The target is the ribosomal processing cysteine protease Prp from Clostridiaceae. The site considered here is a helical surface bordered by loops, and the binder is a 65-residue miniprotein. All structures and effects on binding come from computational prediction, and none is measured.

Target sequence: MINIVFTKKHNCFVSFNINGHAGFSEEGYDVVCSAVSALAYTFANGITEIVGANAEISICDGFLSLDLKNEAVSNIEKCQILMKTMLSGMQNMEINYGDYIKVEIEEVQ

Starting binder: NPRRAAMSPEERRAEDEQLFQAVVSLVLANARFRGEDIEAALRRQFPFWSDEHVERALDLARRLQ

In silico complex, binder last:
């Protein structure tokens, strides 16, 4: 199961965390893990290279996170279209591969 | 009781192929944006893909260009 958690603070998405493995496995190939990874990298690149936001990014086996907690409010706001589009893409994958993907939104104050 | 259990084997294969094509499209877009060679990007992001999967992805990427 891949767990994907987007965090909202004051009605703005400020981070996402992706944990786990799909267990979809086809002889050492996991298209579900690959799709989640490729989508996450696409939006992380948009955040860091197009918006130019200073994101804290952590990547290791079975874990990817991006955090805007130390970024200026104006740049966090510029990232909202990217964060919302990524969420929509992950939710669409959850519809088709819901046995392997779970998407959640966490609100903090 | 998942939606996929109700699908035929052929329908499941078609859906998984569409997902593979979406993966390749995203990697290609990222590689173009970063000025990275597509094969290098595929092998970096998916180090455990077989040579067959990498070649299929490269053939698809060529058709998308």
């Amino acid at each position: 199961m891949i767990n994907i958690v987007f965090t909202k603070k004051h009605n703005c998405f400020v981070s996402f965390n992706i944990n786990g493995h799909a267990g979809f496995s086809e002889e050492g190939y996991d298209v579900v893990c690959s799709a989640v990874s490729a989508l996450a990298y696409t939006f992380a690149n948009g955040i860091t290279e197009i918006v130019g936001a200073n994101a804290e990014i952590s990547i290791c086996d079975g874990f990817l996170s991006l955090d805007l907690k130390n970024e200026a409010v104006s740049n966090i706001e510029k990232c909202q279209i990217l964060m919302k589009t990524m969420l929509s893409g992950m939710q669409n994958m959850e519809i088709n591969y819901g046995d392997y993907i779970k998407v959640e939104i966490e609100e903090v104050q | 009781n998942p939606r996929r259990a109700a699908m035929s084997p052929e329908e499941r294969r078609a859906e998984d192929e569409q997902l593979f094509q979406a993966v390749v499209s995203l990697v290609l877009a990222n590689a173009r944006f970063r000025g990275e060679d597509i094969e290098a990007a595929l092998r970096r992001q998916f180090p455990f893909w077989s040579d067959e999967h990498v070649e299929r992805a490269l053939d698809l990427a060529r058709r998308l260009q």

The binder's first helix lies along the target helix bearing Ser34, Ala35 and Ala38, while its N-terminal loop reaches toward the target's Asn96 and Tyr97. Each variant carries one new substitution in the binder and is compared with the best design so far.

According to the prediction, the Glu15Leu variant binds better than the starting design. In the first helix, Glu15 only grazes the target's Tyr97, whereas leucine packs against both Asn96 and Tyr97. A nonpolar side chain probably suits the aromatic ring better than a carboxylate does. Leu15 is kept.

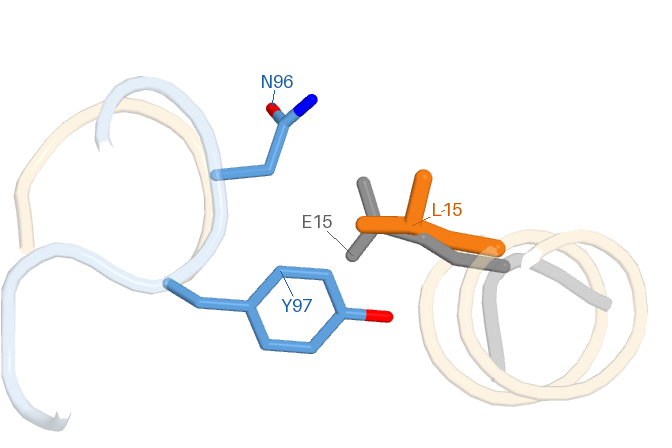
Glu15Leu beside target Asn96 and Tyr97, with the old side chain gray, the new one orange and target residues blue. Dashes in these pictures mark polar contacts in a single prediction; a bond that most other predictions lack is treated as absent in the text.

If Ala22Met were made, binding would probably be greatly improved. Ala22, also in the first helix, has no steady contact with the target. Methionine reaches the target's Ala35, plausibly filling space that a methyl group leaves empty, and the backbone of binder Leu15 gains a hydrogen bond to target Tyr97. Met22 is carried forward.

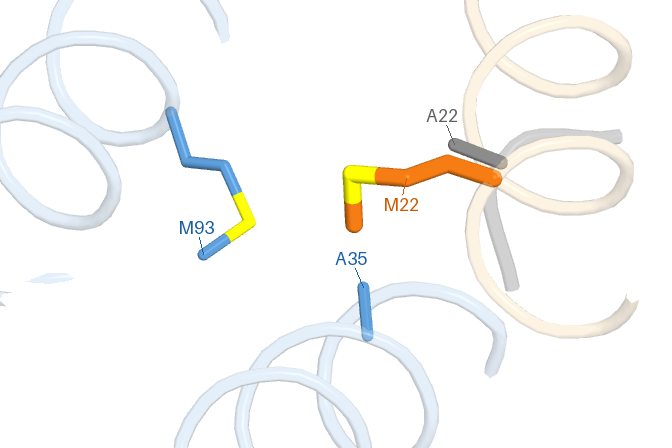
Ala22Met with target Ala35 and Met93.

Predicted binding after Leu19Ile is much weaker. Leu19 projects from the first helix into a hydrophobic patch formed by the target's Val31, Val32, Ala35, Met93 and Tyr97. With isoleucine, no reliable pose is found. The two residues are isomers, so shape appears to matter: branching next to the backbone may fit this patch poorly.

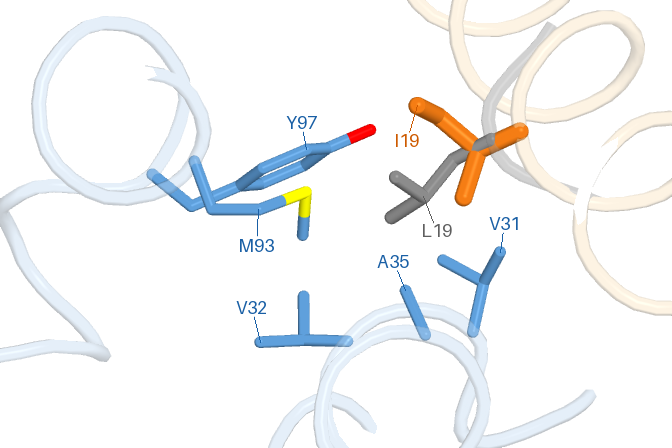
Leu19Ile among target Val31, Val32, Ala35, Met93 and Tyr97.

Computed affinity after Phe46Leu is reduced. Both side chains pack against the target's Ser34 from the loop after the binder's second helix, and binder Phe48 gains contact with target Asp30. The contacts do not explain the decline, though a broad, flat ring may cover this surface better.

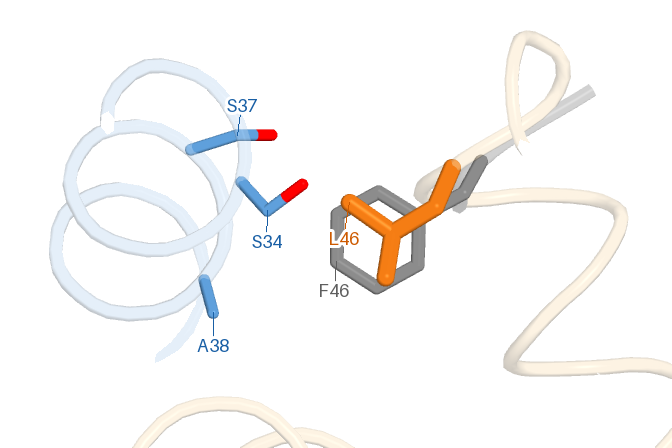
Phe46Leu with target Ser34, Ser37 and Ala38.

Asn1Val presumably makes the binder superior to the best design so far. The terminal asparagine hydrogen bonds to the target's Ile95 and Asp99 and rests against Gly98 and Asp99, while valine makes no lasting contact. Any benefit seems indirect: binder Arg4 gains a backbone-to-backbone hydrogen bond with target Asn96, and binder Phe20 now touches target Val31. Val1 is retained.

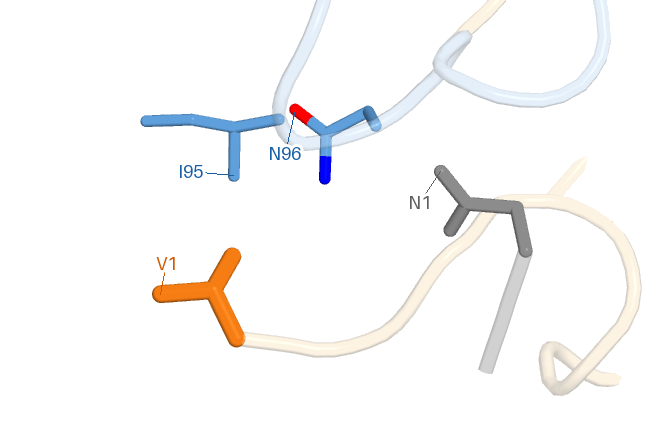
Asn1Val near target Ile95 and Asn96, with the old binder laid onto the new pose.

The Phe33Tyr variant is predicted to bind about as well as the best design so far. Late in the first helix, phenylalanine only brushes the target's Glu49, and tyrosine similarly brushes Glu49 and Ile50. Binder Arg34 gains a salt bridge to target Glu49, without evident benefit. Phe33 stays.

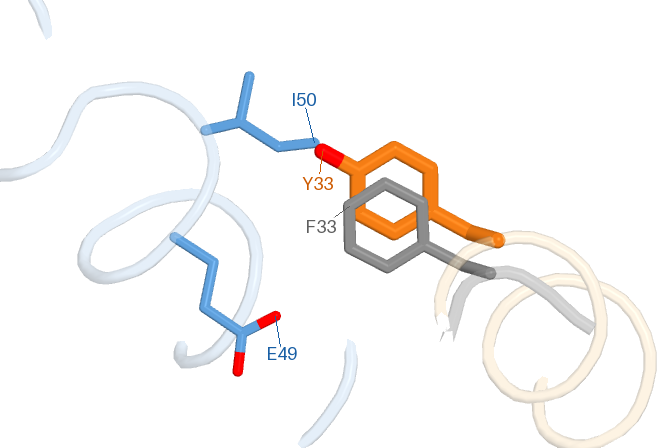
Phe33Tyr beside target Glu49 and Ile50.

With Phe20Met, binding would probably be severely compromised. Phe20, in the first helix, packs against the target's Tyr29 and Val31, but methionine retains only Val31. Binder Arg4 also loses its hold on target Phe24, Asn96 and Tyr97, bonding to the Ile95 backbone instead. Losing the pairing of aromatic rings is a likely contributor.

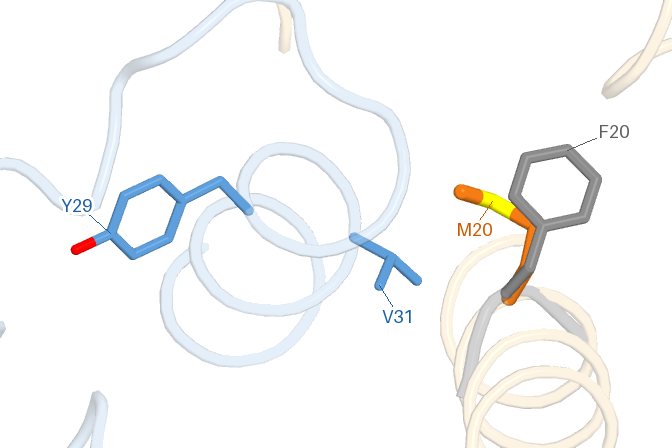
Phe20Met with target Tyr29 and Val31.

Modelled binding after Phe46Gln is far weaker. Glutamine still packs against the target's Ser34 and adds hydrogen bonds to its side chain and backbone, yet binder Arg4 again leaves its former partners. Together with the leucine variant, this suggests that position 46 benefits from an aromatic ring, for which new hydrogen bonds do not compensate.

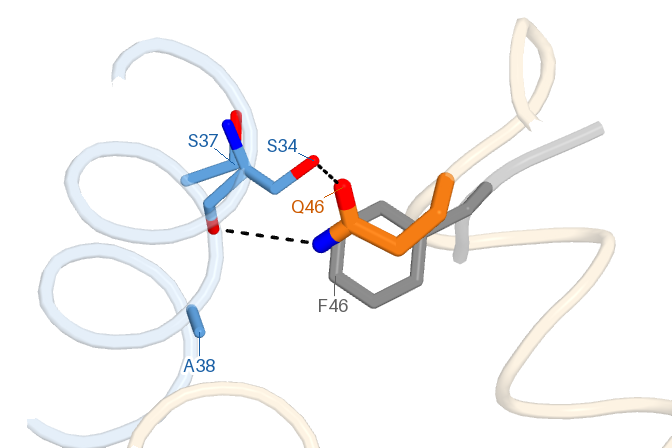
Phe46Gln with target Ser34, Ser37 and Ala38.

Predicted affinity after Arg3Glu drops sharply. Arg3, in the N-terminal loop, lightly touches the target's Ile95 and Asn96, while glutamate has no steady partner. Neighboring Arg4 loses its contacts with target Phe24, Asn96 and Tyr97, although binder Asn30 and Arg34 gain hydrogen bonds farther away. A negative charge near the target's Asp99 may unsettle the loop.

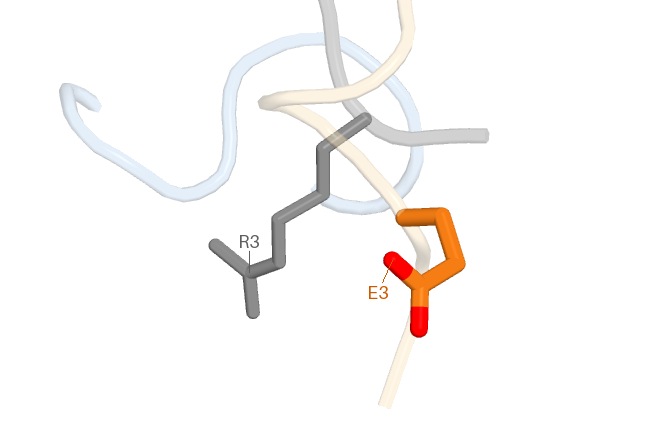
Arg3Glu, with the old binder laid onto the new pose and no target residue close enough to be drawn.

Met7Tyr is expected to make the binder far inferior to the best design so far. Tyrosine turns a glancing contact with the target's Asn96 into a hydrogen bond, but the same Arg4 contacts disappear. The bulky ring may rearrange the N-terminal loop at a cost greater than the new bond repays.

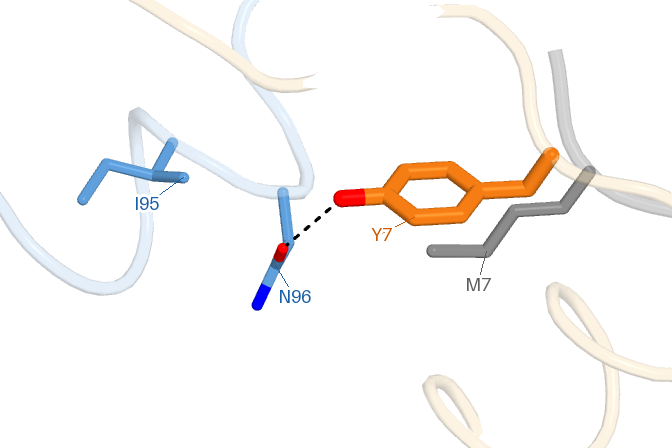
Met7Tyr beside target Ile95 and Asn96.

According to the prediction, the His53Ile variant binds better than the best design so far. Both residues pack against the target's Tyr29 from the third helix, and isoleucine may offer that ring a more hydrophobic partner. A salt bridge also appears between binder Arg34 and target Glu49, though it brought no evident gain with Phe33Tyr. Ile53 is adopted.

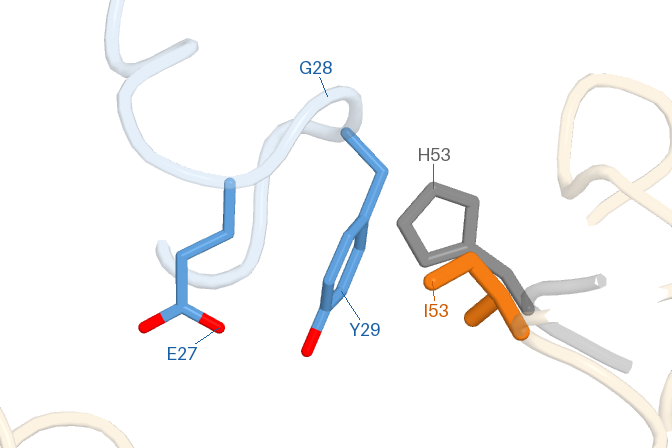
His53Ile with target Glu27, Gly28 and Tyr29.

If Asp16Phe were made, binding would probably be badly impaired. Asp16, in the first helix, packs against the target's Phe24 and hydrogen bonds to Tyr97, despite lying near the like-charged Glu27. Phenylalanine removes that potential repulsion but yields no dependable pose. It cannot make the hydrogen bond and may be too large for the space.

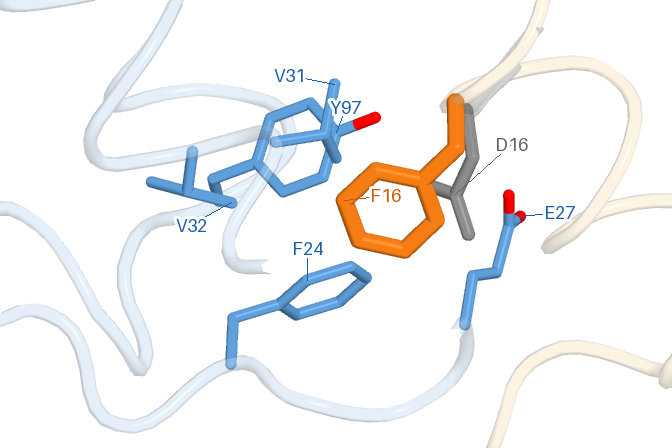
Asp16Phe laid onto the earlier design's pose, among target Phe24, Glu27, Val31, Val32 and Tyr97.

Computed binding after Pro2Arg is about the same. Proline rests against the target's Gly98 and Asp99, whereas arginine uses its backbone to hydrogen bond to Asn96. Binder Arg3 loses its contacts with target Ile95. The terminal loop seems to trade one arrangement for a comparable one, and Pro2 remains.

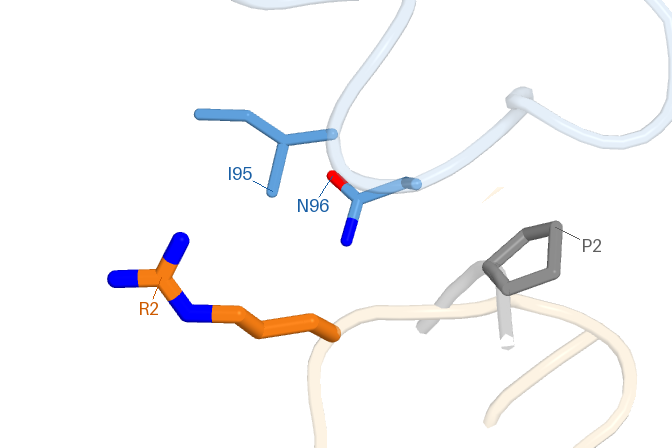
Pro2Arg near target Ile95 and Asn96, with the old binder laid onto the new pose.

Modelled affinity after Leu19Asn is greatly reduced. Asparagine hydrogen bonds to the target's Tyr97 but gives up leucine's packing across the hydrophobic patch, and the binder's N-terminal contacts shift. Taken with the isoleucine variant, this suggests that the patch needs both leucine's nonpolar character and its shape.

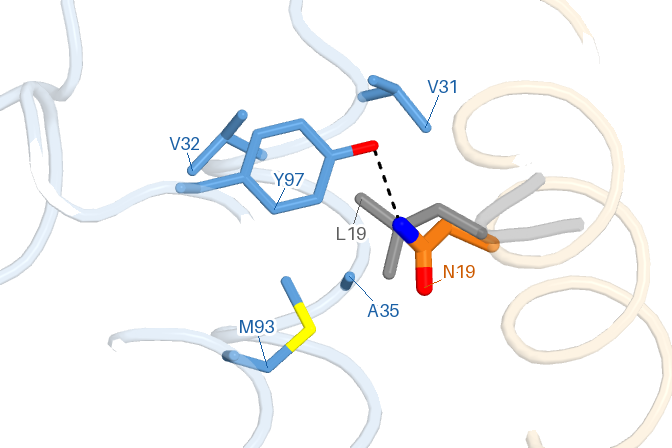
Leu19Asn among target Val31, Val32, Ala35, Met93 and Tyr97.

Pro2Met presumably leaves the binder on par with the best design so far. Like arginine, methionine replaces proline's packing with a backbone hydrogen bond to the target's Asn96. Binder Arg3 moves from target Ile95 to Gly98 and a salt bridge with Asp99. Side-chain identity seems to matter little here, and Pro2 again stays.

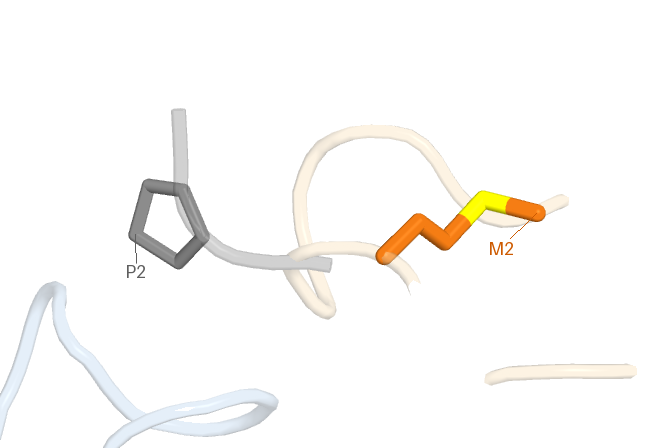
Pro2Met, with the old binder laid onto the new pose and no target residue close enough to be drawn.

The Ala5His variant is predicted to bind far worse than the best design so far. Ala5 just reaches the target's Asp99, and histidine makes no stable contact. Binder Pro2 loses its packing and Arg3 its backbone bond to target Ile95. Similar losses are tolerated in the position 2 variants, so the contacts do not fully explain this result.

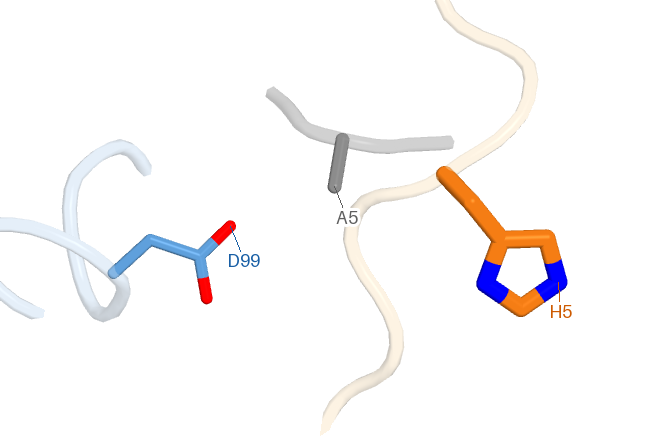
Ala5His beside target Asp99.

With Val23Arg, binding would probably be seriously compromised. Val23 sits midway along the first helix, packed against the target's Ser34 and Ala35. The arginine variant has no credible pose, most likely because a long, charged side chain cannot fit where the helices meet.

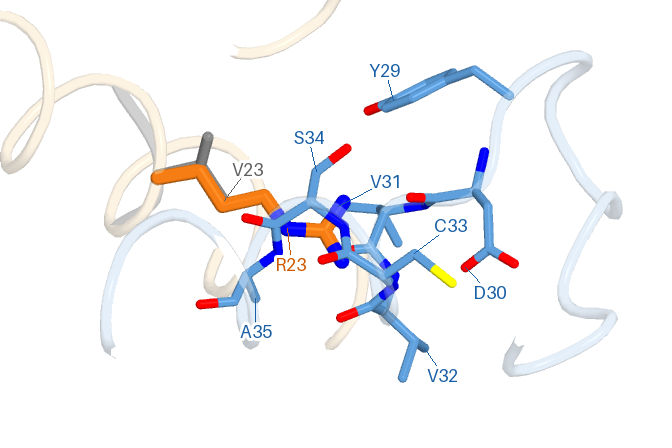
Val23Arg laid onto the earlier design's pose, with the target stretch from Tyr29 to Ala35.

The best design overall is Asn1Val/Glu15Leu/Ala22Met/His53Ile. It is predicted to bind far better than the starting design, and its interface is modelled with confidence.

Final binder: VPRRAAMSPEERRALDEQLFQMVVSLVLANARFRGEDIEAALRRQFPFWSDEIVERALDLARRLQ

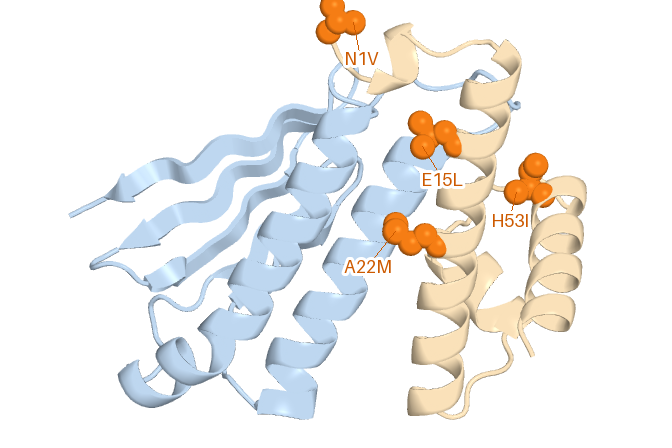
The final complex, with the target pale blue, the binder pale orange and side chains that differ from the start as orange spheres.

For this target, the predictions favor a closely fitted nonpolar face on the binder's first helix. Leu19 fills the target's hydrophobic patch, compact Val23 and longer Met22 meet its Ala35, and Leu15 covers its Tyr97. Aromatic rings are preferred at binder positions 20 and 46, against target Tyr29 and Ser34 respectively, and nonpolar Ile53 also suits Tyr29. Within this face, the small, polar Asp16 is worth keeping as a hydrogen-bond partner for target Tyr97.

In the binder's N-terminal loop, the predictions favor Val1, Arg3, Ala5 and Met7, with Arg4 seated against target Phe24, Asn96 and Tyr97. Positions 2 and 33 tolerate the alternatives tried. The changes to avoid are branching next to the backbone at position 19, bulk at 16 or 23, negative charge at 3, rings at 5 or 7, and trading well-fitted hydrophobic packing for a hydrogen bond.